The target is a Rieske domain-containing protein from a Pelagibacterales bacterium.

Target sequence: MIKKKIGTINELDKNNQFSRWVNDHDILIYKHDNKIEAISNICPHFGGPIGYHEIKIVDNKPVFTCLWHNLQFCIKSGECTTHNNLKLRKYNVEVEDEAIFVYIN

Starting antibody Fv, numbered sequentially along each chain: VH: EVQLVESGGGLVRPGRSLRLSCTVSGFTFSDYYMSWVRQAPGKGLEWISFIGDKFVGGTKEYAASVKGRFTISRDDSKNIAYLQMNSLKTEDTAVYYCTRWGKPTEKNPFARGMDVWGQGTTVTVSS VL: DIQMTQSPSSLSASVGDRVTITCRTSQDISKRLAWYQQKPGKAPKLLIFDASKLHTGVPSRFSGSGSGTVFTLTISSLQPEDFAAYYCQQNFGPPVTFGQGTRLEIK

Here is the predicted structure of the unmutated complex.
């Protein structure tokens, strides 16, 4: 596991999100329930961005929605809620002062 | 050999309709996303429509310039994609290309763009 | 909609020259960009995908780079068959958009 600085808290947009390319990973950083979390920004079906739309609540689950075909992914588990056998990778995050770090391998 | 062959182009008056066909071969058609892209004389490329694969149920998208007038469809059993063009305007005059989208892989996770193109079919809309 | 602006719109160059074409996007698209070559009277051909990956059969003198909002296509030593139009295209999402094109002419 390699620790990489991916950004700062000030880079979160009005939807509490930003994404960044780091070492061959397109990673979506988001704030939800006062926690900073990280998930893949690459839809496993066709490679579309996951963090274009704000988080929606669908059937009491917060989800990301892929821009291309509206595939939905649970923000907590990364599992696709609309289709079987698709999952987004979650990344471990640390926040030190205003700096956001992710662990990638 | 992967091939896309467009047909159905021609000369039509404004307000009329045409249907373009794209016959595909050499690959499992239902696994691939397809588009139509047009090019007006002396102009650049314009994407006009997209139809998804079997996995996403053939979802469709359109450029604003054709939305409500053009309909993309596919018949996977016949290996044919279609573009129904209604209410044609003179600005629809172009060469129309059928295209196949390359699929992502583990090493290349984004869409590969349009990796196969047909030869094009010409549509001329004039009085 | 994602706007794609190519520069220059046209240029003249000699065989053996190094040529660079730039594509700028109106928003961050990560590496979701493709490049196409189109010769007169012919359909476009895919050159580069994922901003920097060569499509099968494309000569190694072509290269792509960039991420985010600025991308480049480079031809390291121009050959006679490279005089063509070049288009960038975003793969971020629909509506799919192309750059306006760059026409590369022989000097």

All structures and binding outcomes here are computed predictions, not measurements.

Is the mutant with light-chain Ser30 to Lys and Pro94 to Ile predicted to bind more strongly than the starting design? No, it appears to bind far more weakly. Originally, Ser30 in CDR-L1 hydrogen-bonds to target Asp26, and Pro94 in CDR-L3 rests against target Trp68. The mutant cannot be placed reliably on the target, so its contacts are unknown and neither change can be singled out. The starting design stays.

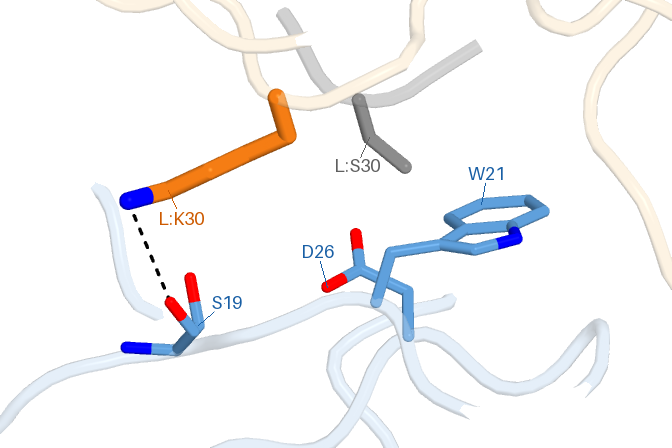
Light-chain Ser30 to Lys near target Ser19, Trp21 and Asp26, with the old side chain gray, the new one orange and target residues blue. The close-ups each come from a single predicted structure, whose polar contacts are dashed; the description keeps to bonds found in a majority of the models.

Would heavy-chain Asp53 to Gly with Val56 to Leu likely compromise the hold on the target? Unlikely; the predicted hold stays about the same. In CDR-H2, Gly53 gives up the hydrogen bond to target His45. Leu56 keeps touching His45 but trades target His69 for His83, while heavy-chain Thr59 picks up His69. The new packing may offset the losses. Neither change is kept.

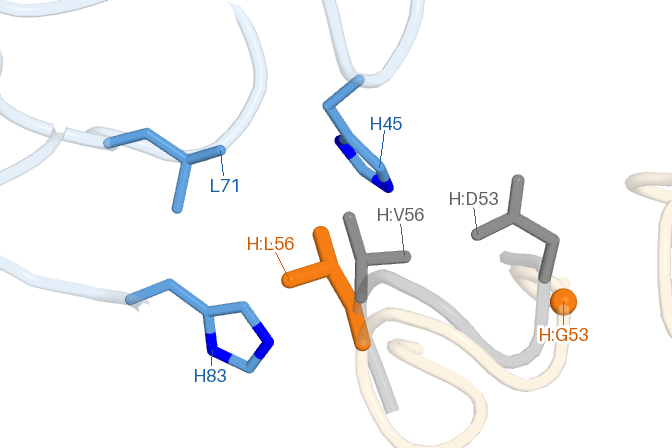
Heavy-chain Val56 to Leu and Asp53 to Gly near target His45, Leu71 and His83, with the old binder laid onto the new pose.

How is heavy-chain Phe110 to Ala predicted to fare against the starting design? It fares better. This CDR-H3 phenylalanine lies against target Trp21, Ile42 and Gly47, whereas alanine keeps only Trp21, which light-chain Arg32 now touches too. Several light-chain contacts fade, so the contacts alone do not explain the gain, though the ring may crowd this spot. This mutant becomes the best design so far.

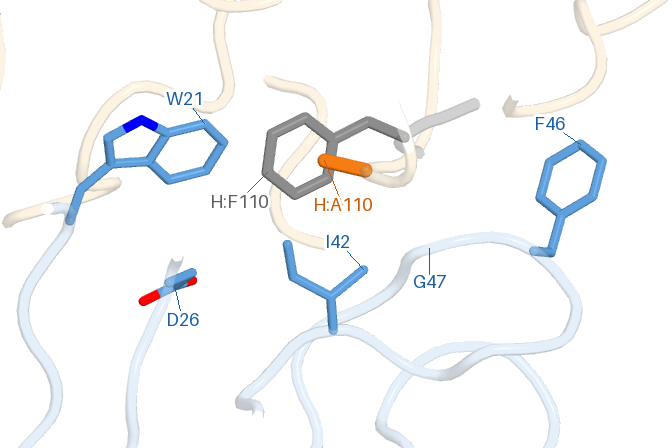
Heavy-chain Phe110 to Ala near target Trp21, Asp26, Ile42, Phe46 and Gly47.

True or false: heavy-chain Tyr33 to Asp with Arg112 to Met strengthens predicted binding. True, and by a large margin. Tyr33 in CDR-H1 leans on target His45, Phe46 and His69. Aspartate stays against Phe46 and hydrogen-bonds to His69, plausibly because a compact carboxylate is a good partner for a histidine NH. Position 112 in CDR-H3 has no stable target contact before or after, but could act indirectly, so the credit cannot be divided. Both changes are carried forward.

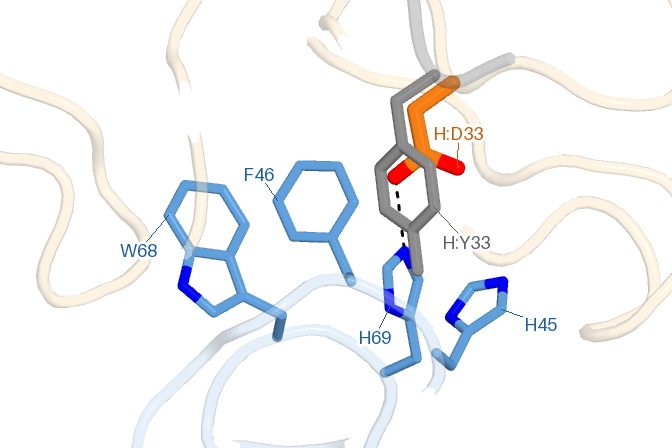
Heavy-chain Tyr33 to Asp near target His45, Phe46, Trp68 and His69.

Is the mutant with heavy-chain Gly102 to Pro and light-chain Ser30 to Gly predicted to bind more strongly? Yes, it appears to. Gly102 in CDR-H3 only grazes target Phe46, and Ser30 by now only grazes target Trp21 and Asp26. Neither replacement makes a lasting contact, although light-chain Arg32 settles against Trp21. Proline may stiffen its loop and glycine may give Arg32 room, but the contacts leave the cause open. Both changes join the best design so far.

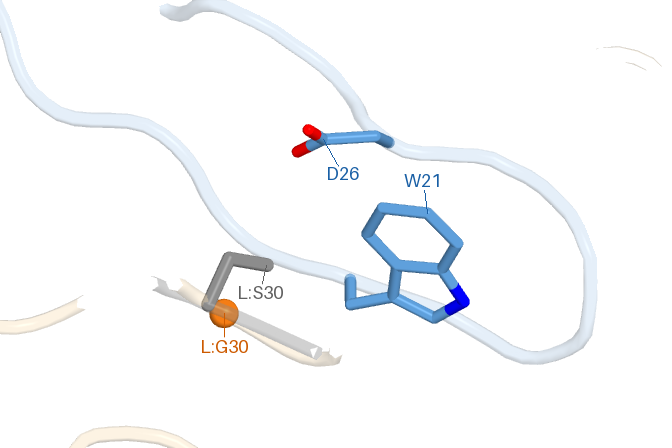
Light-chain Ser30 to Gly near target Trp21 and Asp26.

Would heavy-chain Gly52 to Ser with Asp53 to Ser likely compromise the hold? Yes, the predicted hold loosens. Position 52 just brushes target His69 either way. Asp53 both packs against and hydrogen-bonds to target His45, which the shorter, neutral serine scarcely reaches. That loss is a plausible cause, though Ser52 could also disturb CDR-H2. The mutant is set aside.

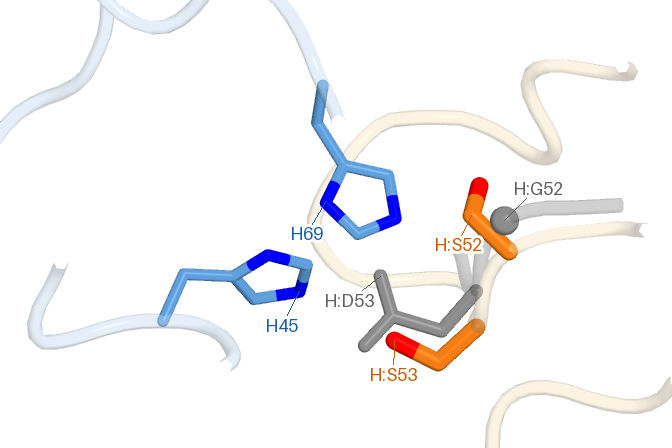
Heavy-chain Asp53 to Ser and Gly52 to Ser near target His45 and His69.

How is heavy-chain Phe55 to Ile predicted to fare against the best design so far? About equally. The CDR-H2 ring spans target His45, His83 and Leu86. Isoleucine retains the His45 contact and hydrogen-bonds to His83 through its own backbone, while heavy-chain Val56 reaches target Leu71. An aromatic ring seems dispensable here, but with nothing gained, Phe55 stays.

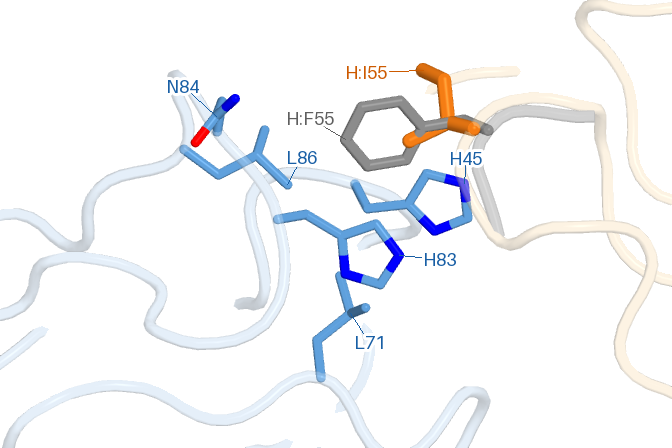
Heavy-chain Phe55 to Ile near target His45, Leu71, His83, Asn84 and Leu86.

True or false: heavy-chain Asp33 to Tyr with Phe55 to Asp strengthens predicted binding. False; it gets much weaker. The restored tyrosine touches target His45 and Phe46 and bonds to the His45 backbone, but the hydrogen bond to target His69 disappears. Asp55 leaves the surface that phenylalanine covered, and heavy-chain Asp53 lets go of His45. This fits a preference for aspartate at 33, though either change could be costly. Both are dropped.

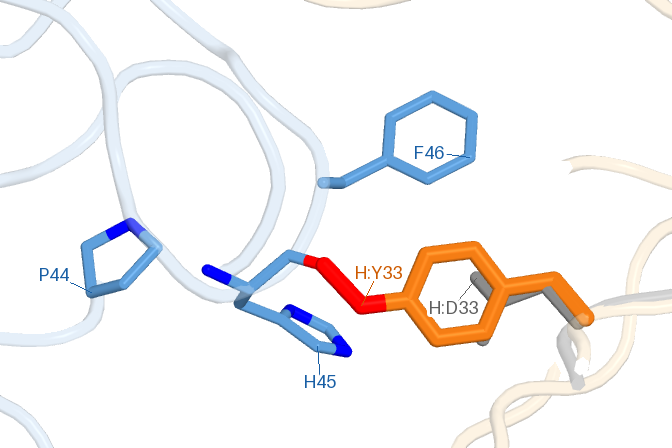
Heavy-chain Asp33 to Tyr near target Pro44, His45 and Phe46, with the old binder laid onto the new pose.

Is the mutant with heavy-chain Ala110 to Tyr and light-chain Arg32 to Tyr predicted to bind more strongly? No, it appears weaker. Tyr110 keeps alanine's current contacts with target Trp21 and Ile42 and bonds to the target Asp24 backbone, but heavy-chain Pro109 loses Ile42. In CDR-L1, Tyr32 swaps arginine's salt bridge with target Asp26 for a hydrogen bond and forfeits bonds to the target backbone at Asn41 and Gly47. Renewed crowding at 110 is one possible cause. Neither change is kept.

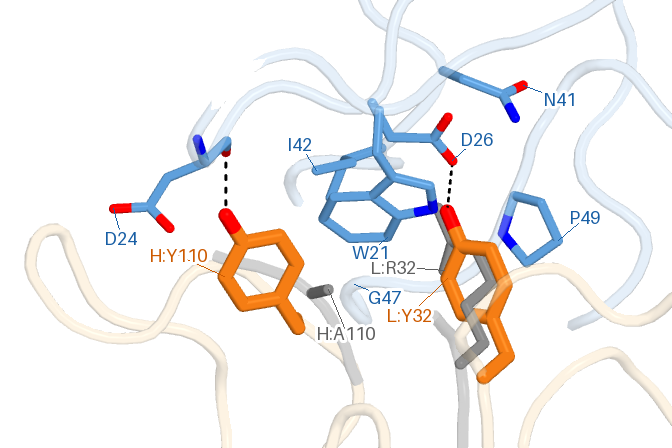
Light-chain Arg32 to Tyr and heavy-chain Ala110 to Tyr near target Trp21, Asp24, Asp26, Asn41, Ile42, Gly47 and Pro49.

Would heavy-chain Phe55 to Tyr likely compromise the hold? Unlikely; the modelled hold is about the same. The ring still covers target His45, His83 and Leu86, and its hydroxyl allows a hydrogen bond to the target Asn84 backbone. That bond may do little more than replace one to water. Phe55 remains.

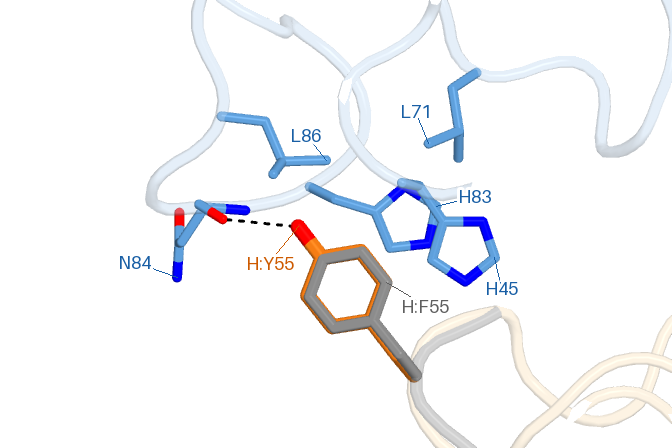
Heavy-chain Phe55 to Tyr near target His45, Leu71, His83, Asn84 and Leu86.

How is light-chain Arg32 to Gln with Gly93 to Thr predicted to fare? Far worse than the best design so far. Arginine lies along target Trp21, Gly48 and Pro49 while pairing with Asp26 and bonding to the Asn41 and Gly47 backbone. Glutamine keeps only the Gly47 bond. In CDR-L3, Thr93 meets target Tyr52, where glycine merely skims Leu67 and Trp68. The dismantled arginine network is a likely cause, although threonine could also strain its loop. Both changes are discarded.

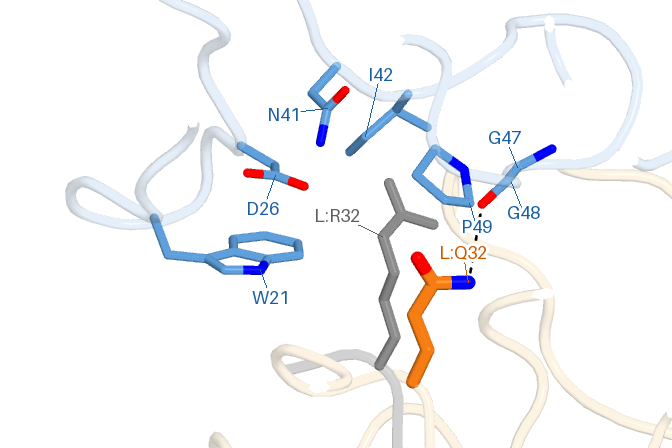
Light-chain Arg32 to Gln near target Trp21, Asp26, Asn41, Ile42, Gly47, Gly48 and Pro49.

True or false: heavy-chain Phe55 to Arg with Pro109 to Asn strengthens predicted binding. False; it gets weaker. Arg55 gives up the packing on target His45, His83 and Leu86, making only a bond from its backbone to His83. In CDR-H3, Asn109 hardly touches target Ile42, on which proline rests. Both changes remove nonpolar contact, so either may be responsible, and neither is kept.

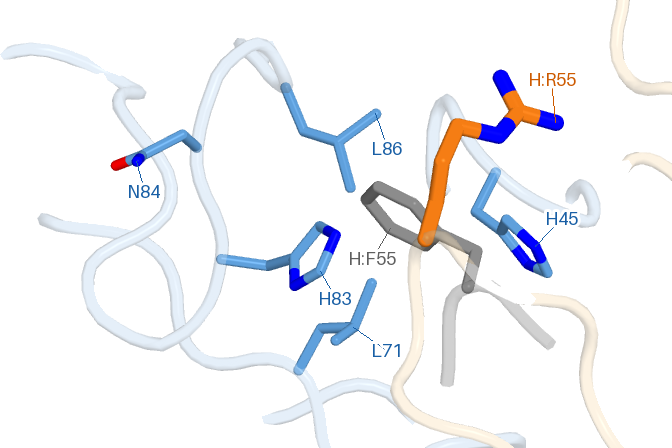
Heavy-chain Phe55 to Arg near target His45, Leu71, His83, Asn84 and Leu86.

Is the mutant with heavy-chain Asp53 to Asn and Pro104 to Leu predicted to bind more strongly? No, it appears much weaker. Asn53 loses the hydrogen bond to target His45. In CDR-H3, Leu104 keeps proline's contact with target Phe46 but shifts from His45 to Pro44. Heavy-chain Asp33 also turns from target His69 to His45, suggesting that the pair upsets the whole arrangement around these histidines. The best design so far stands.

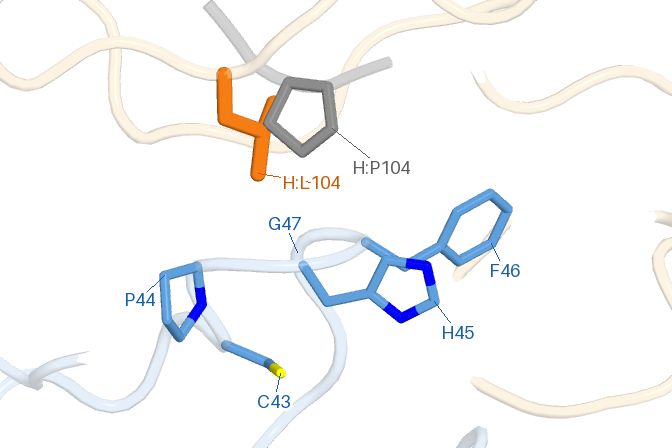
Heavy-chain Pro104 to Leu near target Cys43, Pro44, His45, Phe46 and Gly47.

Would heavy-chain Phe55 to Gln likely compromise the hold? Unlikely; it is predicted to stay about the same. Glutamine loses target His83 and Leu86 but still lies against His45, and heavy-chain Val56 gains target Leu71. Each tolerated replacement at 55 preserves the His45 contact, which may be the part that matters. The change is not adopted.

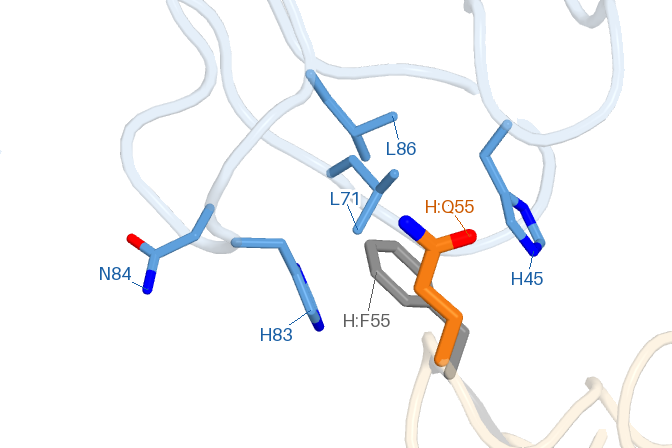
Heavy-chain Phe55 to Gln near target His45, Leu71, His83, Asn84 and Leu86.

How is heavy-chain Asp53 to Tyr with light-chain Gly93 to Ala predicted to fare? Worse than the best design so far. Tyr53 touches target His45 without aspartate's hydrogen bond, and heavy-chain Phe55 comes away from His45 and His83, perhaps displaced by the new ring. Ala93, like glycine, only skims target Leu67 and Trp68, but the backbone of light-chain Asn91 loses its bond to Trp68. Either disturbance could matter, and both changes are dropped.

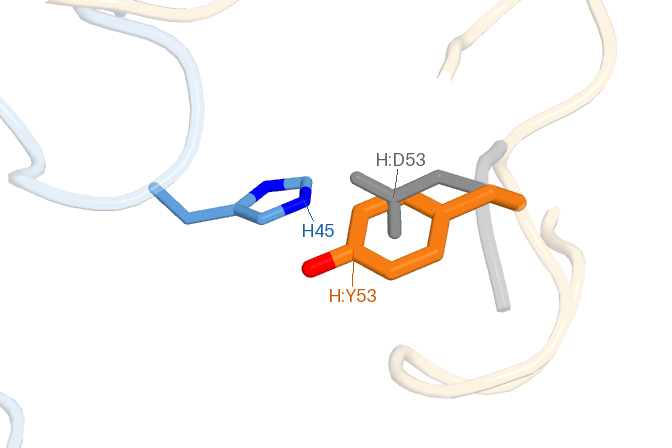
Heavy-chain Asp53 to Tyr near target His45.

True or false: heavy-chain Phe50 to Tyr strengthens predicted binding. False; it is essentially unchanged. Both rings sit against target Trp68 from CDR-H2, and tyrosine adds a hydrogen bond to that residue's backbone. The shared aromatic packing seems to count for more than the hydroxyl. Phe50 stays.

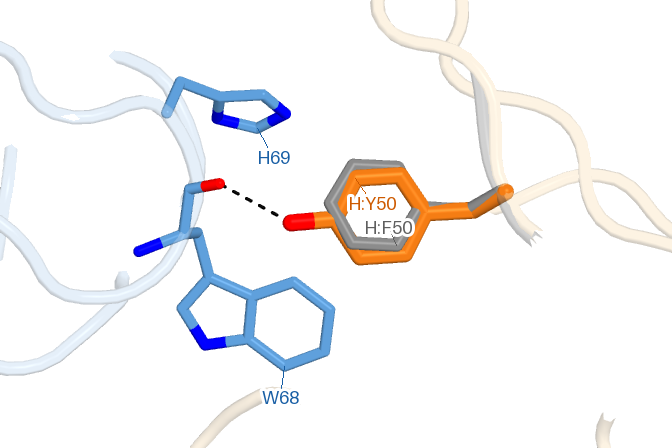
Heavy-chain Phe50 to Tyr near target Trp68 and His69.

Is the mutant with only light-chain Arg32 to Tyr predicted to bind more strongly? No, it appears comparable. Tyrosine lacks the salt bridge and the bonds to the target backbone, yet it still covers target Trp21, Gly48 and Pro49 and hydrogen-bonds to Asp26. A positive charge therefore seems optional, and the earlier loss with two tyrosines points to heavy-chain Tyr110, at least in that pairing. Arg32 is retained.

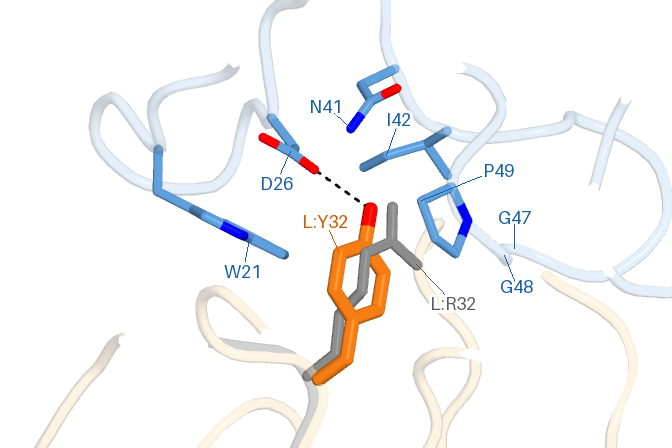
Light-chain Arg32 to Tyr near target Trp21, Asp26, Asn41, Ile42, Gly47, Gly48 and Pro49.

Would light-chain Arg32 to Leu likely compromise the hold? Yes, the predicted hold weakens. Leucine still touches target Trp21 and Pro49, but its side chain cannot hydrogen-bond to Asp26 or the target backbone. The salt bridge between light-chain Lys53 and target Asp24 also goes. Compared with arginine and tyrosine, this suggests that position 32 needs a polar tip as well as packing. The change is discarded.

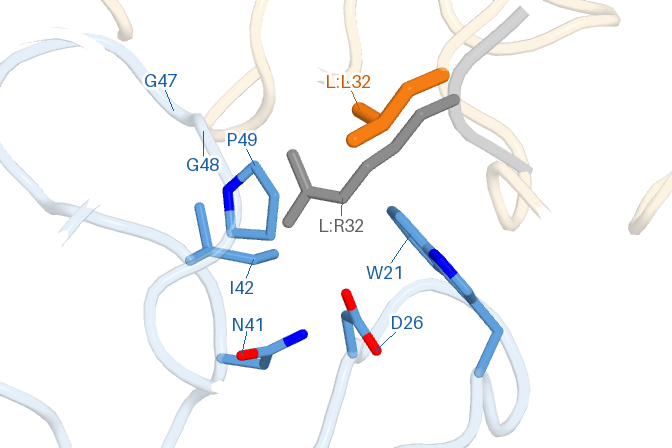
Light-chain Arg32 to Leu near target Trp21, Asp26, Asn41, Ile42, Gly47, Gly48 and Pro49.

The best design overall carries heavy-chain Tyr33 to Asp, Gly102 to Pro, Phe110 to Ala and Arg112 to Met, plus light-chain Ser30 to Gly. Its interface is modelled with confidence, and it is predicted to bind far more strongly than the starting design.

Final sequence: VH: EVQLVESGGGLVRPGRSLRLSCTVSGFTFSDYDMSWVRQAPGKGLEWISFIGDKFVGGTKEYAASVKGRFTISRDDSKNIAYLQMNSLKTEDTAVYYCTRWPKPTEKNPAAMGMDVWGQGTTVTVSS VL: DIQMTQSPSSLSASVGDRVTITCRTSQDIGKRLAWYQQKPGKAPKLLIFDASKLHTGVPSRFSGSGSGTVFTLTISSLQPEDFAAYYCQQNFGPPVTFGQGTRLEIK

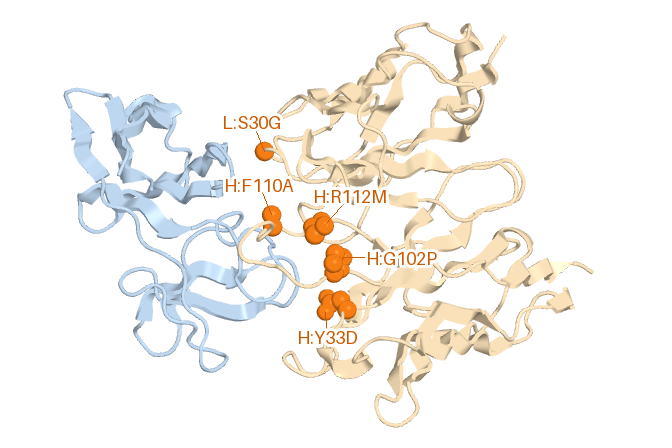
The whole final complex, with the target pale blue, the binder pale orange and side chains that differ from the start as orange spheres.

Against this target, the predictions favor compact acidic side chains at the histidines: heavy-chain Asp33 for target His69 and Asp53 for His45. Neither is tested alone, and losing Asp53 is tolerated once, alongside Leu56 in the starting design. They also favor a small residue at heavy-chain 110, beside target Trp21 and Ile42. Light-chain 32 does best with a long side chain, arginine or tyrosine, that covers target Trp21, Gly48 and Pro49 and bonds to Asp26.

Nonpolar packing carries much of the remaining modelled interface. Heavy-chain Phe50 and Trp101 and light-chain Pro94 and Val96 surround target Trp68, while light-chain Phe92 covers target Pro49, Tyr52 and Leu67. Heavy-chain Pro104 and Pro109 rest on target Phe46 and Ile42, respectively. Heavy-chain 55 accepts Phe, Tyr, Ile or Gln, all of which touch target His45.

The predictions argue against large rings at heavy-chain 110 and leucine at light-chain 32. On the weaker evidence of paired changes, they also disfavor tyrosine at heavy-chain 33, charge at heavy-chain 55, glutamine at light-chain 32, and replacing light-chain Gly93 or the interface prolines. An extra hydrogen bond from a hydroxyl at heavy-chain 50 or 55 brings no predicted gain.